The binder covers a surface of Escherichia coli NADH-quinone oxidoreductase subunit E made up of a helical patch, a pair of aromatic residues, and neighboring loops and strands. It is an 88-residue helical minibinder.

Target sequence: MHENQQPQTEAFELSAAEREAIEHEMHHYEDPRAASIEALKIVQKQRGWVPDGAIHAIADVLGIPASDVEGVATFYSQIFRQPVGRHVIRYCDSVVCHINGYQGIQAALEKKLNIKPGQTTFDGRFTLLPTCCLGNCDKGPNMMIDEDTHAHLTPEAIPELLERYK

Starting design: SRLRRRLLLLLDEIARGRMDERLFDDFMREARRIASNALMDFAVLDFRVAFDELKRRGGKEERARELLRMMLNDMANYAERERRRRSQ

Predicted starting complex, target first:
């Protein structure tokens, strides 16, 4: 039997702080599966996104299949399964919103940031994510930056608004 | 679609701080009908907890209303993706 001579590759490991927080969250629920979304948020807060290794590590701590954790991660749009910029912009790209004037907001975002939907600015500052209707359409156009909702937007307000997010 | 129509009504009510349990139950039932699987069943239980807690507090926490609305949108999108997958 041969000794594995491959170079050591660092495996993903939860930090002590992450593990402690996830274990603390588990104790709020009878079914550890219920803690999945909070566990994912804990890792994402520390790392900015959720790598494949984190899926497996969370599953091990919760004592559930990794496929169950992956299902939760892909169900909830607030969980990022690929790297994102320091600030995430979510705007509505539904056909209804395009008809109602959201096109000007999308265009202003792309012009100011010089990126396409799904891309991250070169400086790592913003990621632009199209999303389905966020609700609040009667107060539109609106969008989210991180956890902040901005309503009654005009394309002209976009450059100054974005400067608030370093 | 019927799911999308129910979603929009429910989102509007929640945005106004009105926690209409009948609209919530109707939406949940429709989403489960479209995507009948374990992940959806779990999500329905999770969403029930979030909805009941916000309702207990009178629907007053703006942040909680925003998060619940995003979650409901996610459920509808998931259900529609599952419907398309099965029809292919």
């Amino acid at each position: 039997m041969h000794e594995n001579q491959q170079p050591q590759t660092e495996a993903f490991e939860l930090s002590a702080a992450e593990r402690e927080a996830i274990e603390h969250e588990m104790h709020h629920y009878e079914d550890p599966r219920a803690a999945s979304i909070e566990a994912l948020k804990i890792v994402q807060k520390q790392r900015g996104w959720v790598p494949d290794g984190a899926i497996h590590a969370i599953a091990d701590v919760l004592g559930i299949p990794a496929s169950d954790v992956e299902g939760v991660a892909t169900f909830y749009s607030q969980i990022f399964r690929q790297p994102v910029g320091r600030h995430v912009i979510r705007y509505c790209d539904s056909v209804v919103c395009h008809i109602n004037g959201y096109q000007g907001i999308q265009a202003a975002l792309e012009k100011k940031l010089n990126i396409k939907p799904g891309q991250t600015t070169f400086d790592g500052r913003f990621t632009l994510l199209p999303t389905c209707c966020l609700g609040n359409c009667d107060k539109g156009p609106n969008m989210m930056i991180d956890e902040d909702t901005h309503a009654h937007l005009t394309p002209e307000a976009i450059p100054e608004l974005l400067e608030r997010y370093k | 679609s019927r799911l999308r129509r129910r979603l929009l009504l429910l989102l509007d009510e929640i945005a106004r701080g009105r926690m209409d349990e009948r609209l919530f139950d109707d939406f949940m039932r429709e989403a489960r009908r479209i995507a009948s699987n374990a992940l959806m069943d779990f999500a329905v239980l999770d969403f029930r907890v979030a909805f009941d807690e916000l309702k207990r507090r009178g629907g007053k926490e703006e942040r909680a209303r925003e998060l619940l609305r995003m979650m409901l949108n996610d459920m509808a999108n998931y259900a529609e993706r599952e419907r398309r997958r099965r029809s292919q």

At the start, binder helix 3 lies against target R33, A34, G71, V72, F75 and Y76. Helix 4 also meets target F75 and Y76, and extends to S77, C132, L134, E147 and T149. All structures and outcomes here are computed predictions about the interface, not measurements. Each variant is built on the best design so far, called the working design, and compared with it.

## Variant 1: positions 73 and 75

Versus the working design, a binder with N to I at position 73 and M to I at position 75 is predicted to bind worse. On helix 4, N73 rests against target C132, whereas I73 only grazes C132 and L134. Binder position 75 still meets target F75. The pose shifts, and binder L39 loses target G71, V72 and F75. Two beta-branched side chains may fit this helix face poorly, though their effects cannot be separated. Both edits are dropped.

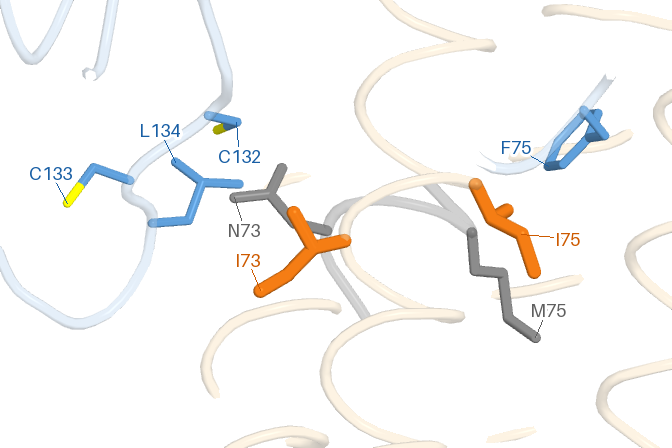
N to I at position 73 and M to I at position 75, with old side chains gray, new ones orange, and target F75, C132, C133 and L134 blue. Here and below, any dashes link polar atoms that lie close in one sampled model; a bond that most other predictions lack is treated as absent in the text.

## Variant 2: position 73

The edit is N to S at position 73, and the predicted verdict is neutral for binding. Serine keeps the contact with target C132 and hydrogen-bonds to its backbone, while binder R69 loses its bond to target L134. A small polar residue appears to suit this loop about as well as asparagine. N73 stays.

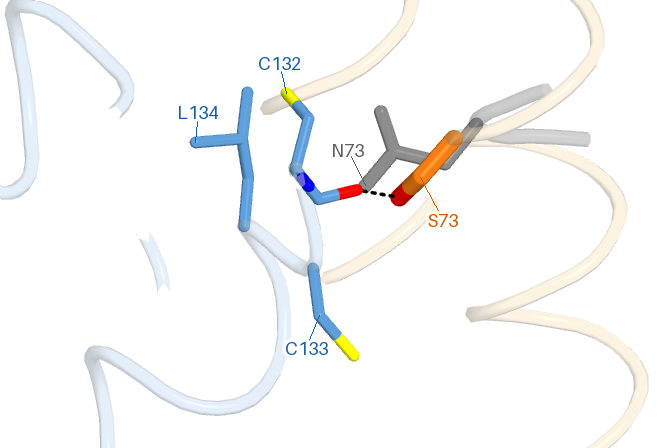
N to S at position 73, with target C132, C133 and L134.

## Variant 3: position 74

The binder bearing D to L at position 74 is predicted to fall far below the working design. D74, on helix 4, sits against target Y76 and S77 and hydrogen-bonds to both the backbone and side chain of S77. With leucine, the binder cannot be placed reliably. A hydrocarbon side chain cannot make those bonds, which probably anchor the helix. D74 stays.

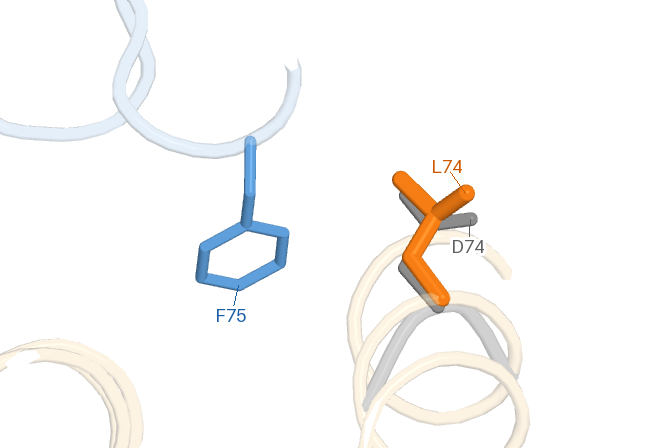
D to L at position 74, with target F75 and the old binder laid onto the new pose.

## Variant 4: positions 66 and 74

Combining E to S at position 66 with D to N at position 74 is predicted to be highly unfavorable for binding. The original helix 4 carboxylates hydrogen-bond to target T149 and S77, respectively, and no dependable pose emerges without them. Asparagine is close to aspartate in shape, so charge may matter, but the loss of E66 could also contribute. Neither edit is kept.

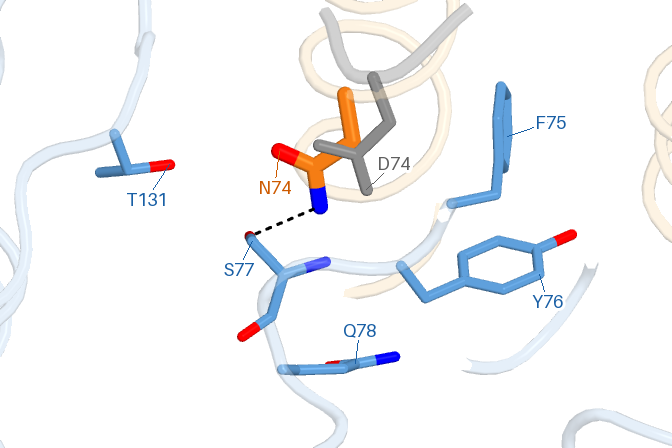
D to N at position 74, with target F75, Y76, S77, Q78 and T131.

## Variant 5: positions 42 and 77

Against the working design, F to L at position 42 with N to F at position 77 gives worse predicted binding. On helix 3, L42 preserves the contacts with target R33 and A34. On helix 4, F77 reaches target C132, where N77 has no steady partner. Binder R69 loses its bond to target L134, so the new ring may disturb the fit along that loop, although neither edit is tested alone. Both are dropped.

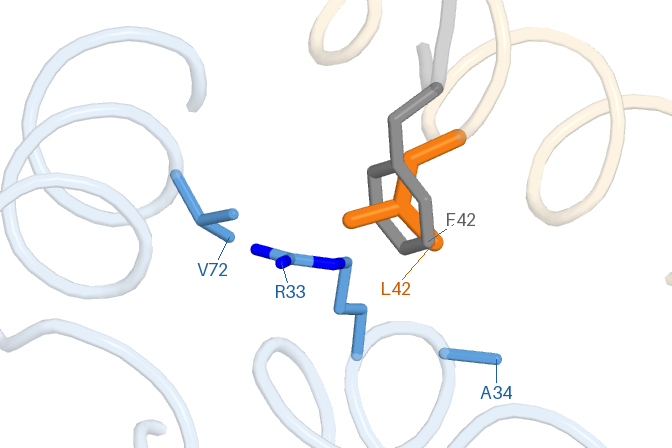
F to L at position 42, with target R33, A34 and V72.

## Variant 6: positions 71 and 74

The edits are M to H at position 71 and D to W at position 74, and the computed verdict is strongly destabilizing for binding. On helix 4, M71 only brushes target Y76 and Q78, while D74 holds target S77. The variant has no trustworthy placement. Losing the aspartate is again a plausible cause, perhaps compounded by the two rings. The working design stands.

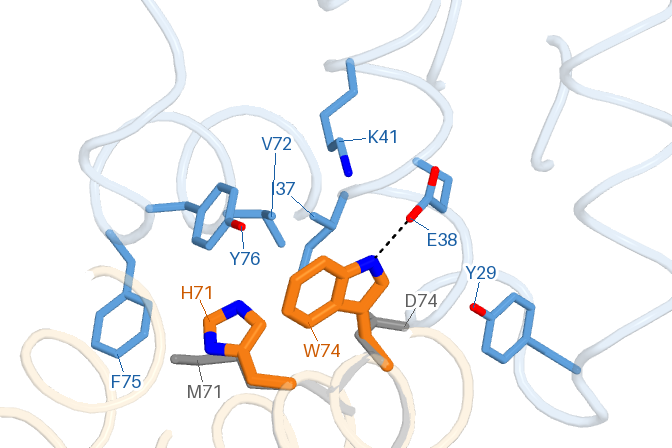
D to W at position 74 and M to H at position 71, with target residues including V72, F75 and Y76, and the old binder laid onto the new pose.

## Variant 7: position 69

The binder bearing R to Q at position 69 is expected to perform like the working design. On helix 4, R69 hydrogen-bonds to the backbone of target L134, while the shorter glutamine just skims L134 and G135. New contacts elsewhere, including a salt bridge from binder R16 to target D138, may compensate. R69 stays.

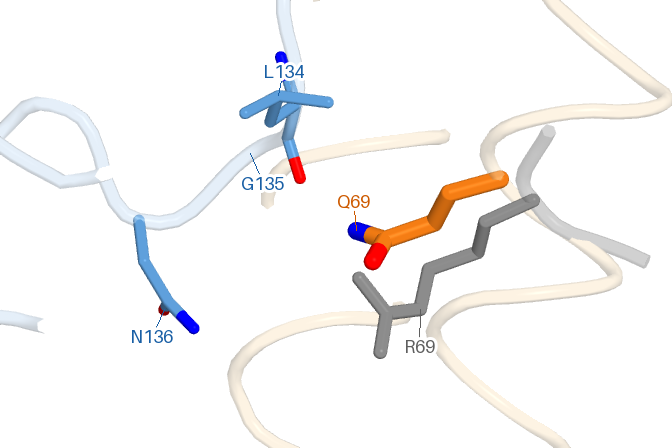
R to Q at position 69, with target L134, G135 and N136.

## Variant 8: position 49

V to R at position 49 is predicted to be favorable for binding. On helix 3, V49 has no steady target contact, and the longer arginine only just reaches target Y29. That hardly explains the gain, which may be indirect: binder L8 now meets target C133, binder L67 meets target Q78, and binder R16 pairs with target D138. This variant becomes the working design.

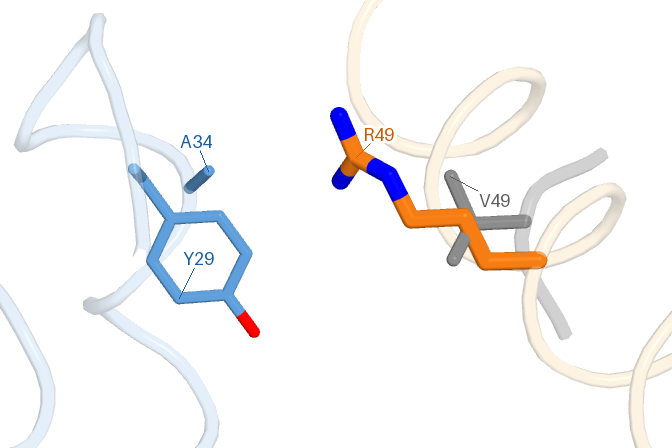
V to R at position 49, with target Y29 and A34.

## Variant 9: positions 8 and 69

Versus the working design, a binder with L to H at position 8 and R to M at position 69 is predicted to bind about equally well. Position 8, on helix 1, loses contact with target C133. M69 lies against target L134 in place of arginine's backbone hydrogen bond, again suggesting that this bond is dispensable. Neither edit is carried forward.

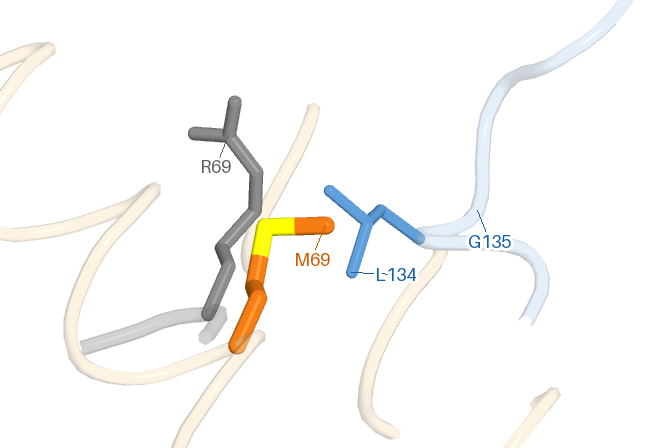
R to M at position 69, with target L134 and G135.

## Variant 10: positions 12 and 42

The edits are D to R at position 12 and F to L at position 42, and the predicted verdict is stabilizing for binding. On helix 1, position 12 gives up a hydrogen bond to the backbone of target N136 for a faint touch on G135. Binder position 42 moves from target D31 and R33 to R33 and A34. Leucine may fit this patch well, or arginine may suit a loop carrying the acidic target D138, but the contacts do not settle which helps. Both edits join the working design.

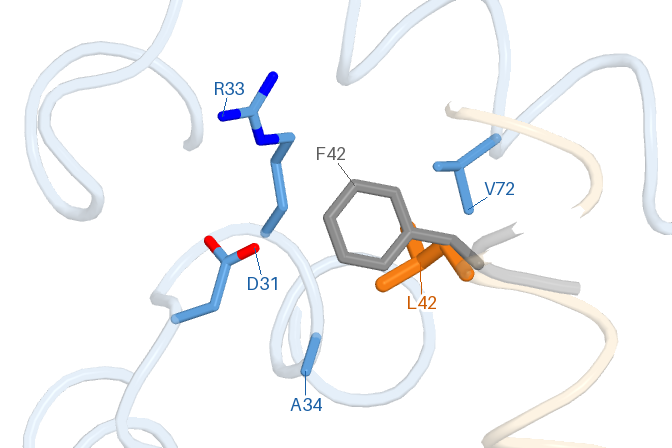
F to L at position 42, with target D31, R33, A34 and V72.

## Variant 11: positions 8 and 46

The binder bearing L to H at position 8 and D to Q at position 46 is predicted to slightly outperform the working design. Position 8 again loses target C133. On helix 3, D46 hydrogen-bonds to target Y76, whereas Q46 bonds to the backbone of target A34. Glutamine's longer reach and ability to donate a hydrogen bond may help, though that edit is not isolated. Both are carried forward.

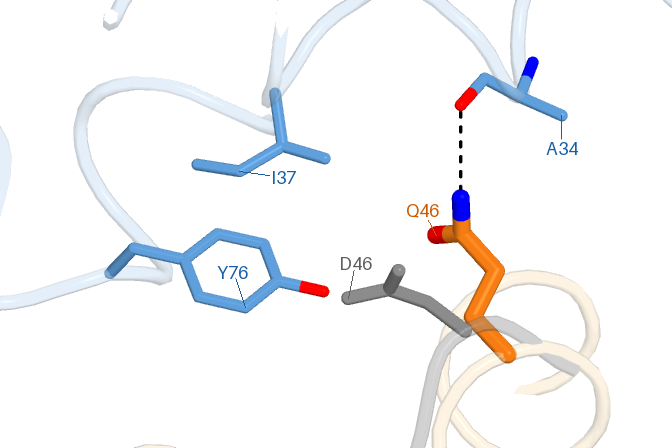
D to Q at position 46, with target A34, I37 and Y76.

## Variant 12: position 81

R to G at position 81 is computed to be neutral for binding. Near the end of helix 4, R81 hydrogen-bonds to the backbone of target T74, while glycine makes no lasting contact. New hydrogen bonds from binder Q46 to target Y76 and binder N73 to target T131 may offset the loss. R81 stays.

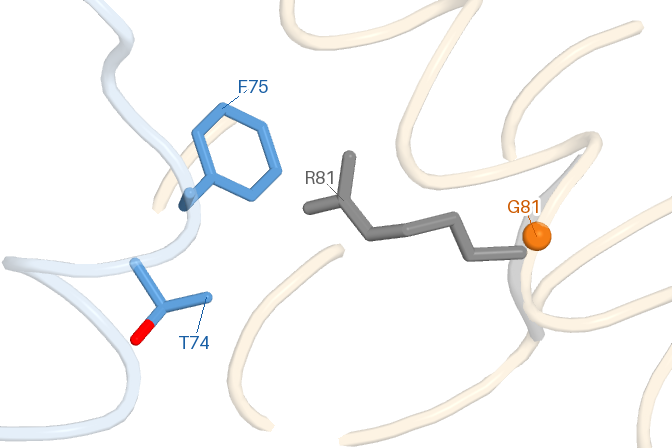
R to G at position 81, with target T74 and F75.

## Variant 13: positions 47 and 73

Against the working design, F to V at position 47 with N to V at position 73 gives worse predicted binding. On helix 3, F47 lies against target F75 and Y76, but V47 scarcely reaches Y76. Binder position 73 trades target C132 and L134 for C133, and binder L42 and Q46 lose their contacts with target A34. Thinner aromatic packing, lost polarity at position 73, or both may be responsible. The edits are dropped.

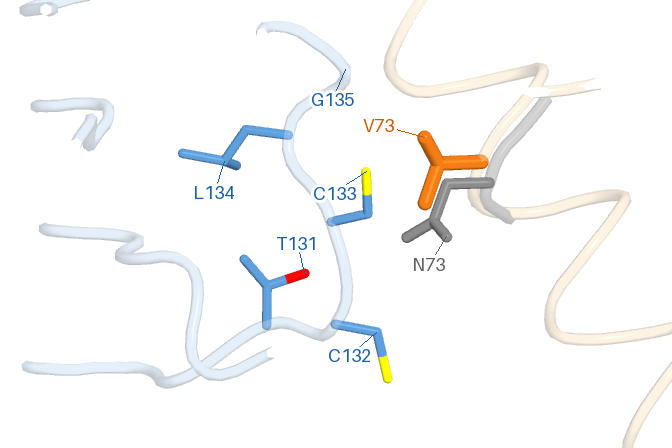
N to V at position 73, with the target stretch from T131 to G135.

## Variant 14: position 47

The edit is F to I at position 47, and the predicted verdict is neutral for binding. Isoleucine loses target F75 but stays against Y76, suggesting that a sizeable aliphatic side chain can stand in for the ring. The salt bridges to target D138 and E147 also disappear without an evident net cost. F47 stays.

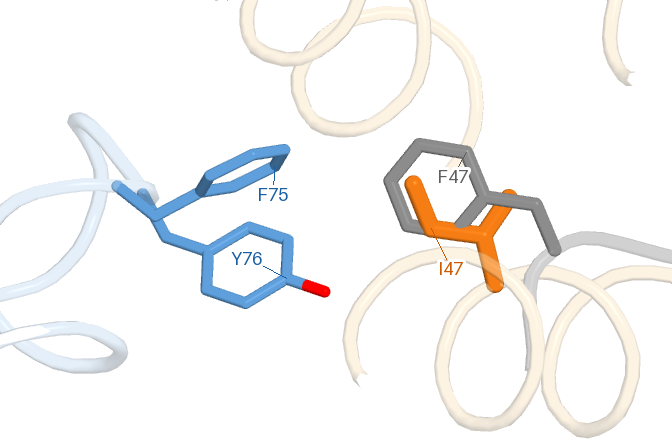
F to I at position 47, with target F75 and Y76.

## The resulting design

The best design is variant 11, whose predicted binding is far better than the start's and whose modelled interface is confident. It carries L to H at position 8, D to R at position 12, F to L at position 42, D to Q at position 46 and V to R at position 49.

Final sequence: SRLRRRLHLLLREIARGRMDERLFDDFMREARRIASNALMDLAVLQFRRAFDELKRRGGKEERARELLRMMLNDMANYAERERRRRSQ

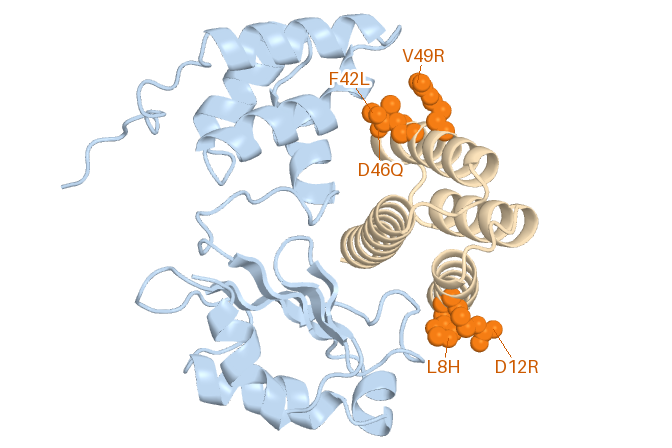
The whole final complex, with the target pale blue, the binder pale orange, and side chains that differ from the start as orange spheres.

## What this target wants

Above all, the predictions favor aspartate at binder position 74, hydrogen-bonded to target S77. Around it, binder L39, A43, F47, M71, M75 and Y78 cover target F75 and Y76 with hydrophobic and aromatic side chains. Binder position 47 accepts phenylalanine or isoleucine, and position 73 suits a small polar residue, asparagine or serine, beside target C132.

The predictions also favor binder R49, the pairing of R12 with L42 and, slightly, the pairing of H8 with Q46. Hydrogen bonds from binder R69 and R81 appear replaceable.

The main thing to avoid is replacing binder D74, since every variant that does so has far worse predicted binding. Beta-branched hydrophobic residues at position 73, valine at 47, isoleucine at 75 and phenylalanine at 77 also call for caution, though the evidence against each comes only from paired edits.